User: What surface does this nanobody cover on its target, a universal stress protein from Nitrosopumilaceae?

Target: MGKILVPIDGSPNSVRGLEKAIELARKTDSSITLLHVAMLPPIHVVGHPLDKVKRSLAKKAHKFIKDAEDRCINENIQSTTKLIYGSDPPYDIEQFARKYKHDMIVIGAKGKSTLKRLFLGSVSNYLVQTTKTPVTVIK

Starting nanobody: QLQLVESGGGLVQAGGSLRLSCTASGSVRGMGWFRQGPGKEREFVASITVRKGKTYYVDSVKGRFTISRDNAKNTLYLQMNSLKSEDTAVYYCAAQRQDFFDNDMHWGKGTRVTVSS

Folding the sequences together gives this model.
Amino acid sequence: MGKILVPIDGSPNSVRGLEKAIELARKTDSSITLLHVAMLPPIHVVGHPLDKVKRSLAKKAHKFIKDAEDRCINENIQSTTKLIYGSDPPYDIEQFARKYKHDMIVIGAKGKSTLKRLFLGSVSNYLVQTTKTPVTVIK
Amino acid sequence: QLQLVESGGGLVQAGGSLRLSCTASGSVRGMGWFRQGPGKEREFVASITVRKGKTYYVDSVKGRFTISRDNAKNTLYLQMNSLKSEDTAVYYCAAQRQDFFDNDMHWGKGTRVTVSS
């Protein structure tokens, strides 16, 4: 039984990535870790306790995280959800996958902020070039 | 616990230079300097991100102050040139820990800079 890391951000490509990961999890009897990296502001913007900023970021992510969890539940796939706070999602995802020893990363080709002219967003491009963890990129 | 140890403060005449240092005891994602002058609230001075080295400055120090890091030594620097009396303050090192779940600001004890005219 393996562990598949699925980064999610609410984009259509993220949803397609999760759907493919569910297919793979079923075929390999694997579990899914749903990972969202919430972007913290830089130090110069932080003037007060980060709790308020973190609650706002979590609230904004709630719907698409819930939807992703429900997809796993509806397909009888064991899942765990992790919300982390970072400043560099490609790096944060790579480090998370290594630290918690995921067997594979399944990720959409583009994210919410990817320029339309690019075939790969910064996250998928970084992971393909840098991680030793197997990566499946979904268009 | 992340510890931040500052050094380099002192008395300097207007137009002079000082270099502040701050060493962190653990992994950080970003570091910066804040200062608190007499009768004033603590204000942002400069910061740098660890991985990409992106720098930020308050307008009043642009062109005069330079922030940098030695990643191997986990040490932050602030080169302060063309110092003015309004730069007189206690300078605090600040950092965000490199951790997935602990994102609070951590502060040093501060180092005093006095600029005499």

Expert: It covers a largely hydrophobic stretch from Leu40 to Val46, a strand and loop from Leu83 to Asp88, and a helix face from Tyr91 to Tyr100. Every structure and binding effect described here is computed, not measured. Numbering runs sequentially along each chain, without an antibody scheme.

User: Take the best design so far as the reference at each step. What happens to binding with isoleucine in place of the binder's Arg29?

Expert: Predicted binding gets weaker. Arg29 hydrogen-bonds to the backbone of the target's Tyr85, which an isoleucine side chain cannot do. That may explain the loss, though the variant has no reliable pose.

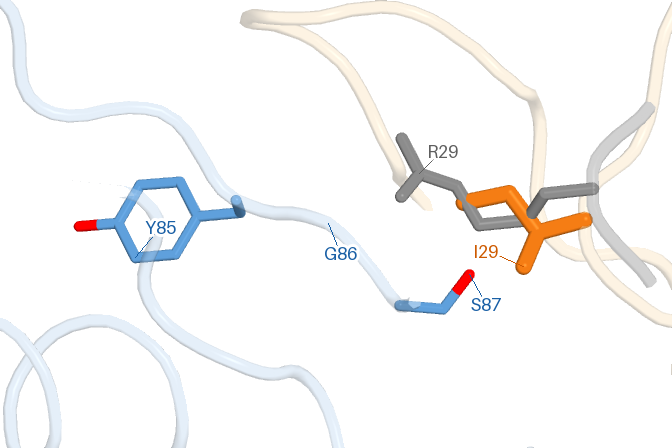
Isoleucine (orange) in place of the binder's Arg29 (gray), with the target's Tyr85, Gly86 and Ser87 in blue. Dashes in these pictures mark polar contacts in a single prediction; a bond that most other predictions lack is treated as absent in the text.

User: How would histidine in place of the binder's Ser47 change the interaction?

Expert: It is expected to weaken it. The small serine rests against the target's Ile43. The variant cannot be placed confidently, but a ring may be too bulky here.

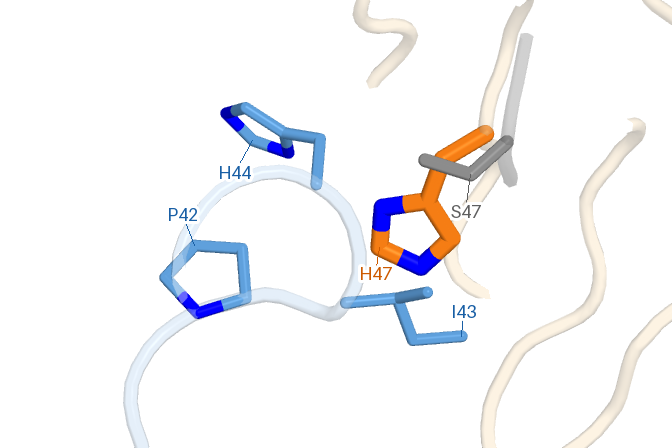
Histidine in place of the binder's Ser47, with the target's Pro42, Ile43 and His44.

User: Would glycine in place of the binder's Asp104 compromise its hold?

Expert: Yes, the predicted hold loosens. Asp104 lies near the target's Asp51, so removing a like charge might seem helpful. The contacts do not explain the result, and the variant's position is uncertain.

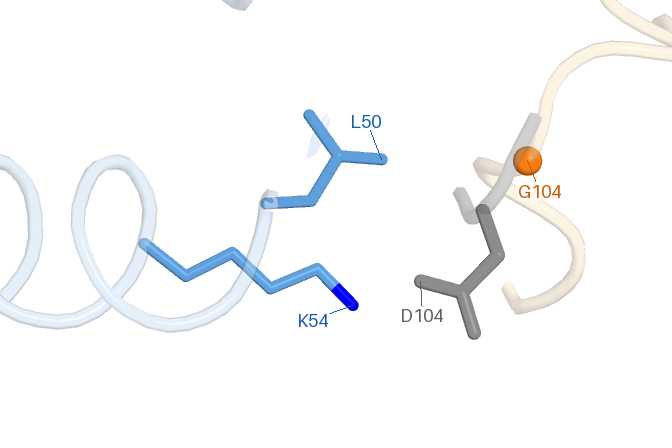
Glycine in place of the binder's Asp104, with the target's Leu50 and Lys54.

User: How does tyrosine in place of the binder's Phe100 alter recognition?

Expert: Modelled recognition worsens sharply. Phe100 nestles among the target's Ile84, Gln95, Phe96, Lys99 and Tyr100. No dependable pose emerges with tyrosine; perhaps this pocket lacks the room or a polar partner for the added hydroxyl.

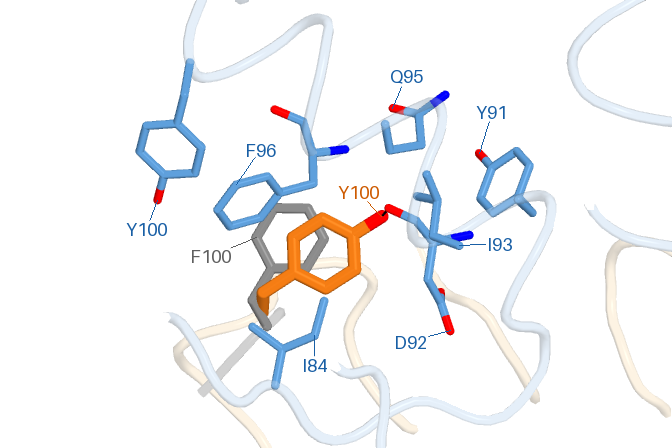
Tyrosine in place of the binder's Phe100, with the target's Ile84, Gln95, Phe96 and Tyr100.

User: What happens to binding with isoleucine in place of the binder's Met105?

Expert: Predicted binding is roughly unchanged. Both side chains touch the target's Ile43, and isoleucine also reaches its Val46. The binder's Asn103 gains a hydrogen bond to the target's Lys54, while the binder's Ser47 and Gln96 lose contact with Ile43. These shifts may cancel out, and the reference keeps methionine.

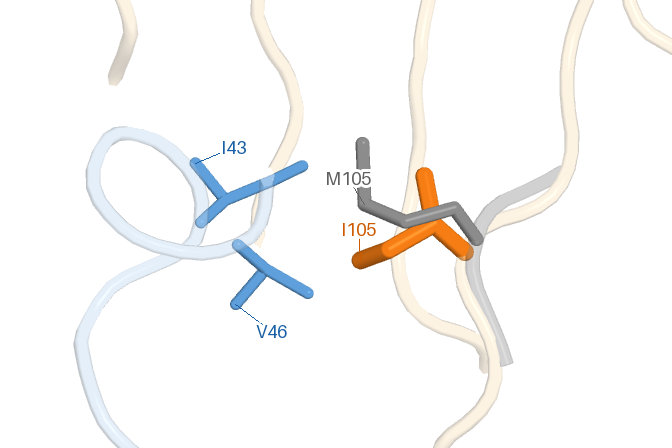
Isoleucine in place of the binder's Met105, with the target's Ile43 and Val46.

User: How would tyrosine in place of the binder's Arg29 change the interaction?

Expert: It would weaken it, according to the prediction, and leave the pose unresolved. Unlike isoleucine, tyrosine can donate a hydrogen bond, so reaching the backbone of the target's Tyr85 may depend on arginine's flexibility or charge.

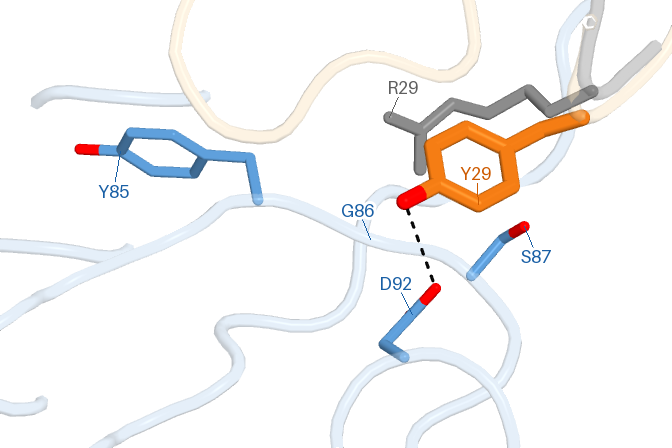
Tyrosine in place of the binder's Arg29, with the target's Tyr85, Gly86, Ser87 and Asp92.

User: Would glutamine in place of the binder's Phe100 compromise its hold?

Expert: Yes, the computed hold is far weaker, with no trustworthy pose. A polar amide probably cannot replace the ring's packing against the target's Ile84 and neighbouring helix. Together with tyrosine, this suggests a pocket that prefers a wholly nonpolar occupant.

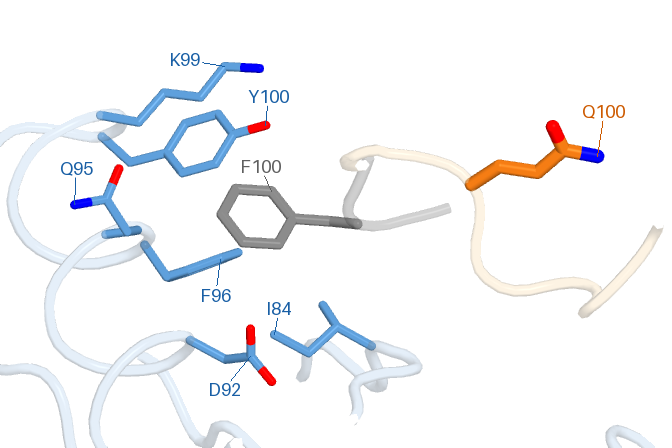
Glutamine in place of the binder's Phe100, laid onto the reference pose, with the target's Ile84, Gln95, Phe96, Lys99 and Tyr100.

User: How does arginine in place of the binder's Lys52 alter recognition?

Expert: Predicted recognition stays about the same. Lysine only grazes the target's Asp88, whereas arginine forms a salt bridge with it. Competition from water may limit that bridge's value. The reference keeps lysine.

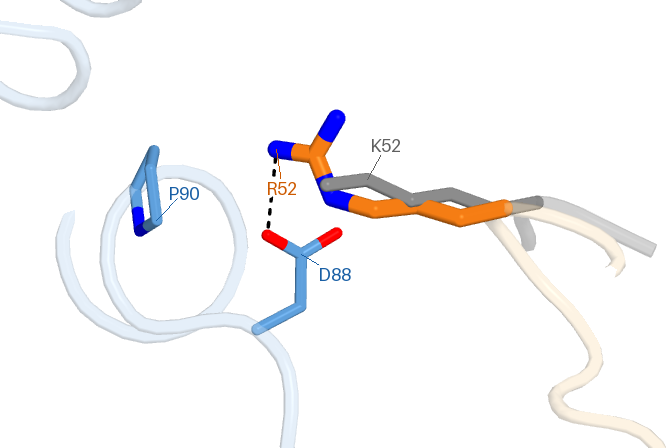
Arginine in place of the binder's Lys52, with the target's Asp88 and Pro90.

User: What happens to binding with leucine in place of the binder's Gln96?

Expert: Binding is predicted to weaken. Glutamine lies against the target's Ile43, and the leucine variant has no clear placement. Hydrophobicity alone seems insufficient here, even beside a nonpolar partner.

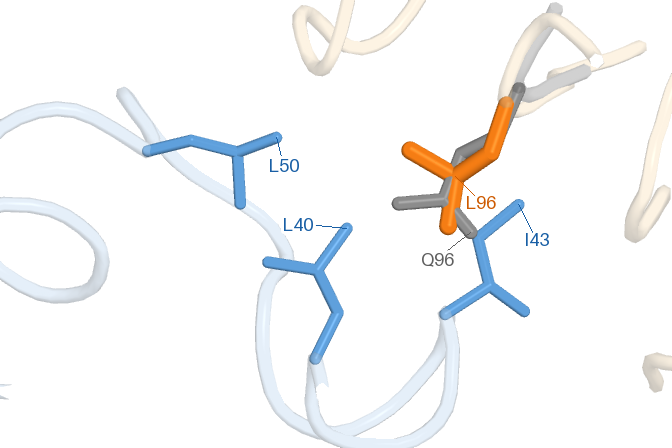
Leucine in place of the binder's Gln96, with the target's Leu40, Ile43 and Leu50.

User: How would asparagine in place of the binder's Arg51 change the interaction?

Expert: It is expected to weaken it greatly. Arg51 makes a salt bridge with the target's Asp88 and leans on its Tyr91. Short, neutral asparagine probably gives up both, although its pose is too uncertain to tell.

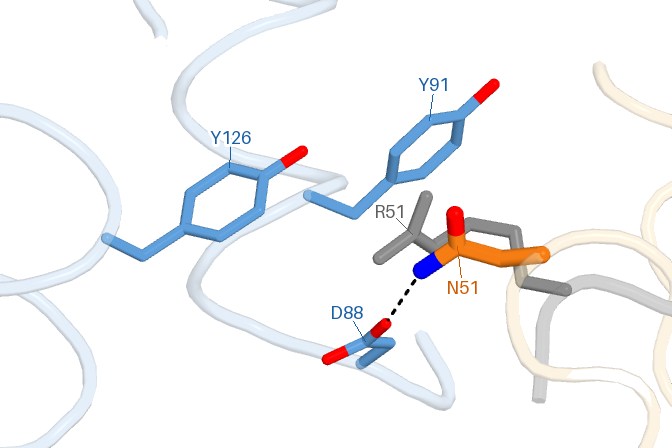
Asparagine in place of the binder's Arg51, with the target's Asp88, Tyr91 and Tyr126.

User: Would arginine in place of the binder's Gly30 compromise its hold?

Expert: Unlikely; the predicted hold stays much the same. Glycine just brushes the target's Ile43. Arginine contacts the target's Pro42 and Ile43 and hydrogen-bonds to its Pro41 backbone, but the binder's Gln96 loses touch with Ile43, possibly offsetting the gain. The starting design remains the reference.

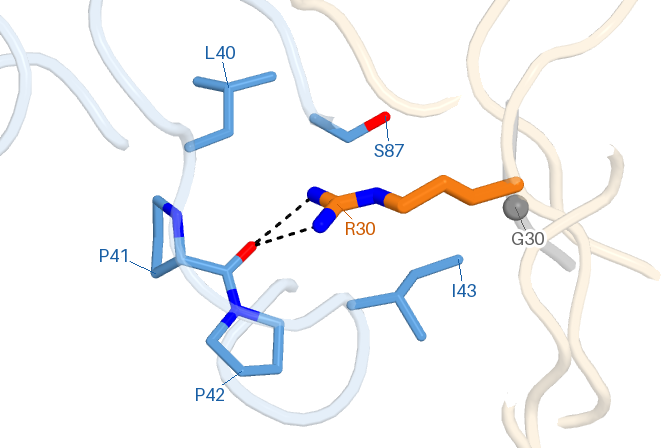
Arginine in place of the binder's Gly30, with the target's Pro41, Pro42 and Ile43.

User: How does tryptophan in place of the binder's Gln96 alter recognition?

Expert: Computed recognition becomes far worse, and no convincing pose is found. The double ring may be too large for the space glutamine occupies beside the target's Ile43.

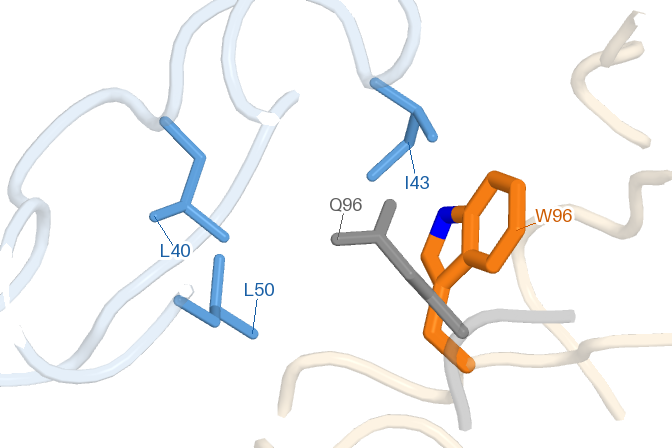
Tryptophan in place of the binder's Gln96, with the target's Leu40, Ile43 and Leu50.

User: What happens to binding with glutamate in place of the binder's Gly30?

Expert: Predicted binding improves. Where glycine hardly meets the target's Ile43, glutamate packs against it and hydrogen-bonds to its backbone. Elsewhere, the binder's Asn103 gains a hydrogen bond to the target's Lys54, and the binder's Phe34 loses its Ile43 contact. Since arginine adds contacts without benefit, accepting this particular backbone bond may be what matters. Glu30 enters the reference.

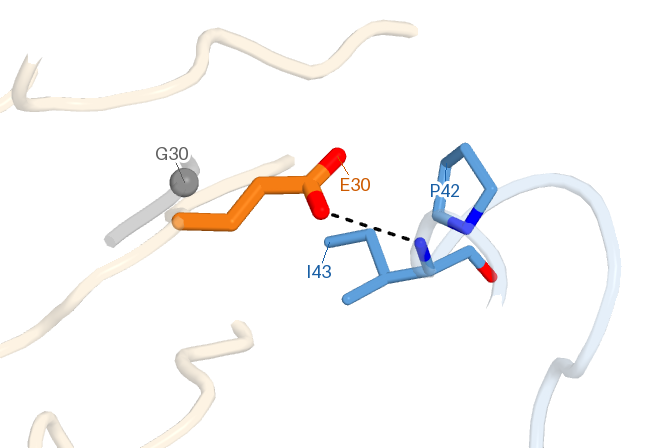
Glutamate in place of the binder's Gly30, with the target's Pro42 and Ile43.

User: How would tyrosine in place of the binder's Gln96 change the interaction?

Expert: It would strengthen the modelled interaction. Tyrosine keeps glutamine's contact with the target's Ile43, adds its Leu40 and Leu50, and hydrogen-bonds to its Pro41 backbone. The binder's Phe34 and Phe44 also gain contact with Ile43. A single ring with a polar tip seems to fit better than leucine or tryptophan, though those earlier variants lack Glu30. The reference now carries Glu30 and Tyr96.

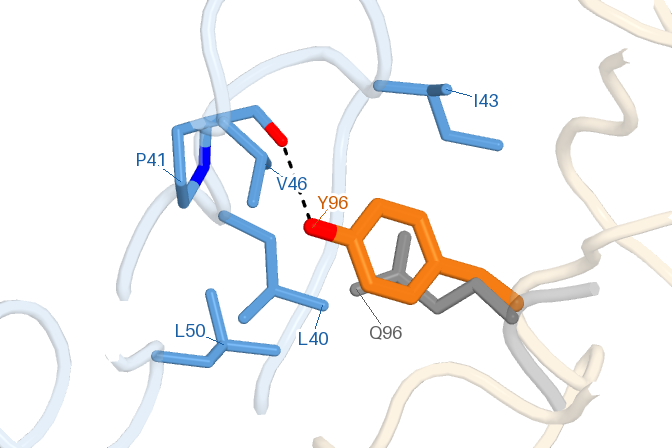
Tyrosine in place of the binder's Gln96, with the target's Leu40, Pro41, Ile43 and Leu50.

User: Would glycine in place of the binder's Asn103 compromise its hold?

Expert: Yes, severely, the prediction says. In this reference, Asn103 sits against the target's Leu40, Lys54 and Tyr85 and hydrogen-bonds to Lys54 and Tyr85. Glycine retains only a backbone bond to Lys54. The binder's Arg29 switches its hydrogen bond from the target's Tyr85 to Ser87, and the binder's Lys52 loses a salt bridge now present with the target's Asp88. The binder's Phe100 leaves the target's Tyr100, while neighbouring Phe101 picks up the target's Phe96 and Tyr100. Removing the side chain may unsettle the wider interface, and asparagine stays.

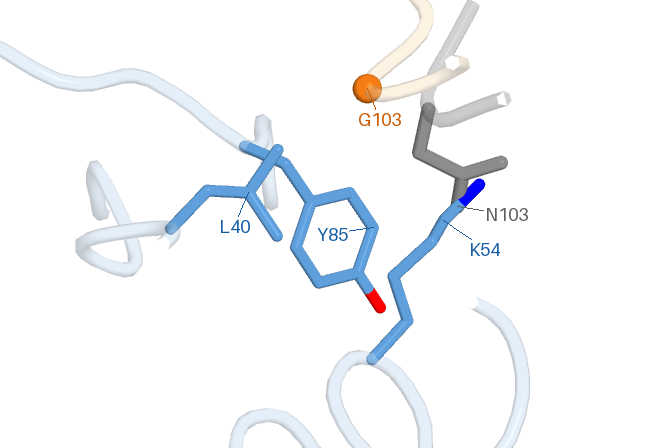
Glycine in place of the binder's Asn103, with the target's Leu40, Lys54 and Tyr85.

User: How does leucine in place of the binder's Tyr96 alter recognition?

Expert: Predicted recognition is much poorer. Leucine still touches the target's Ile43 but loses Leu40, Leu50 and the bond to the Pro41 backbone. This supports a role for tyrosine's reach and hydroxyl, without separating the two. Tyr96 stays.

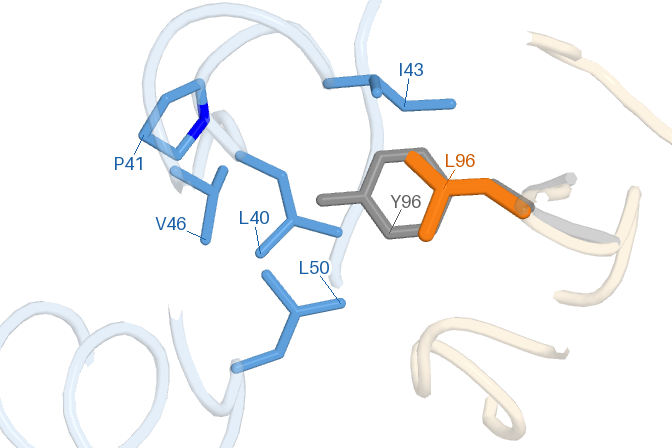
Leucine in place of the binder's Tyr96, with the target's Leu40, Pro41, Ile43 and Leu50.

User: What happens to binding with glutamate in place of the binder's Tyr56?

Expert: Very little; computed binding is about level. Either side chain rests on the target's His44, suggesting that this contact needs no aromatic ring from the binder. The reference keeps tyrosine.

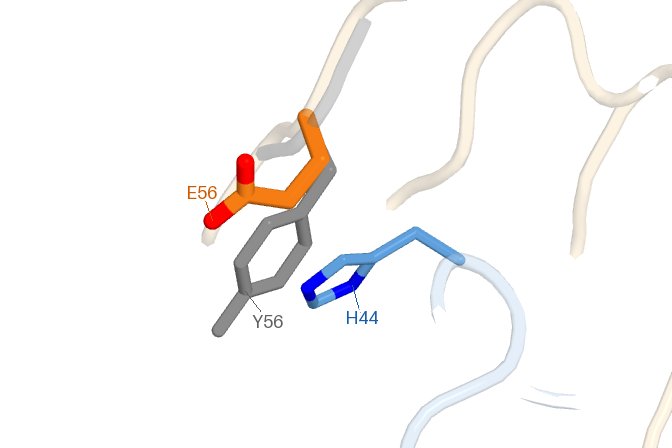
Glutamate in place of the binder's Tyr56, with the target's His44.

User: How would glutamate in place of the binder's Asn103 change the interaction?

Expert: It is predicted to strengthen it. Glutamate keeps the packing and hydrogen bond with the target's Tyr85 but gives up its Leu40 and Lys54, while the binder's Arg29 gains contact with Leu40. A charged acceptor may bond more strongly to Tyr85, which glycine cannot engage, though the contacts alone do not establish this. Glu103 joins the reference.

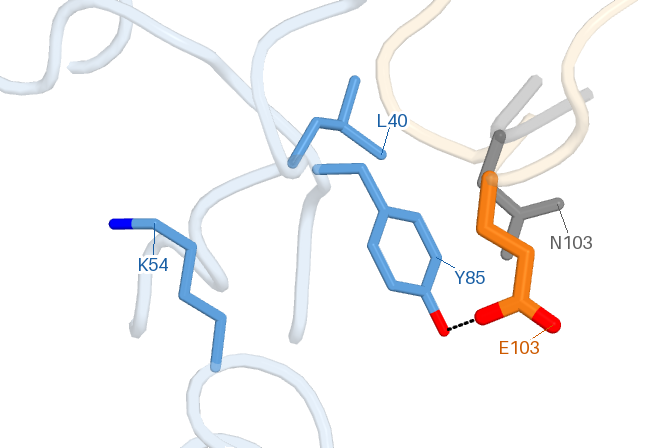
Glutamate in place of the binder's Asn103, with the target's Leu40, Lys54 and Tyr85.

User: Which design ranks best overall?

Expert: The nanobody with glutamate in place of Gly30, tyrosine in place of Gln96 and glutamate in place of Asn103. With these substitutions, its predicted binding is far better than the starting design's.

Its sequence: QLQLVESGGGLVQAGGSLRLSCTASGSVREMGWFRQGPGKEREFVASITVRKGKTYYVDSVKGRFTISRDNAKNTLYLQMNSLKSEDTAVYYCAAYRQDFFDEDMHWGKGTRVTVSS

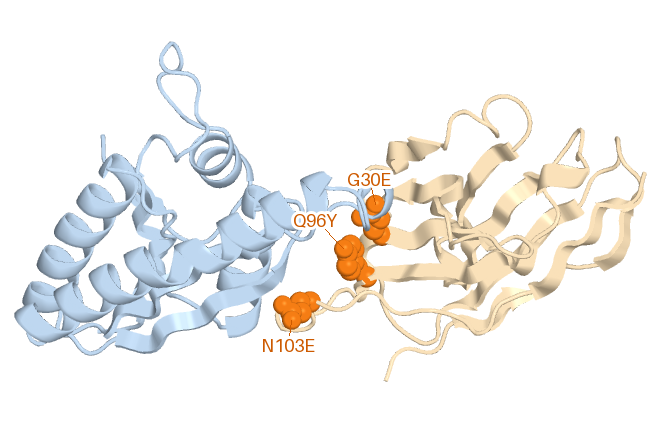
The whole final complex, with the target pale blue, the binder pale orange and the side chains that differ from the start as orange spheres.

User: What does this target want from a binder?

Expert: The predictions favor surrounding the target's Ile43 while bonding to the backbone there. The binder's Glu30 and Tyr96 do both, supported by packing from its Phe34, Phe44, small Ser47 and Met105. They also favor a nonpolar ring, the binder's Phe100, between the target's Ile84 and the helix. Long, charged binder side chains supply the polar anchors: Arg51 for the target's Asp88, Arg29 for its Tyr85 backbone and Asp92, and Glu103 for the Tyr85 side chain. Binder positions 52, 56 and 105 tolerate the substitutions tried.

On the binder, the predictions argue against polar groups at 100, leucine or tryptophan at 96, histidine at 47, glycine at 103 or 104, and giving up arginine at 29 or 51.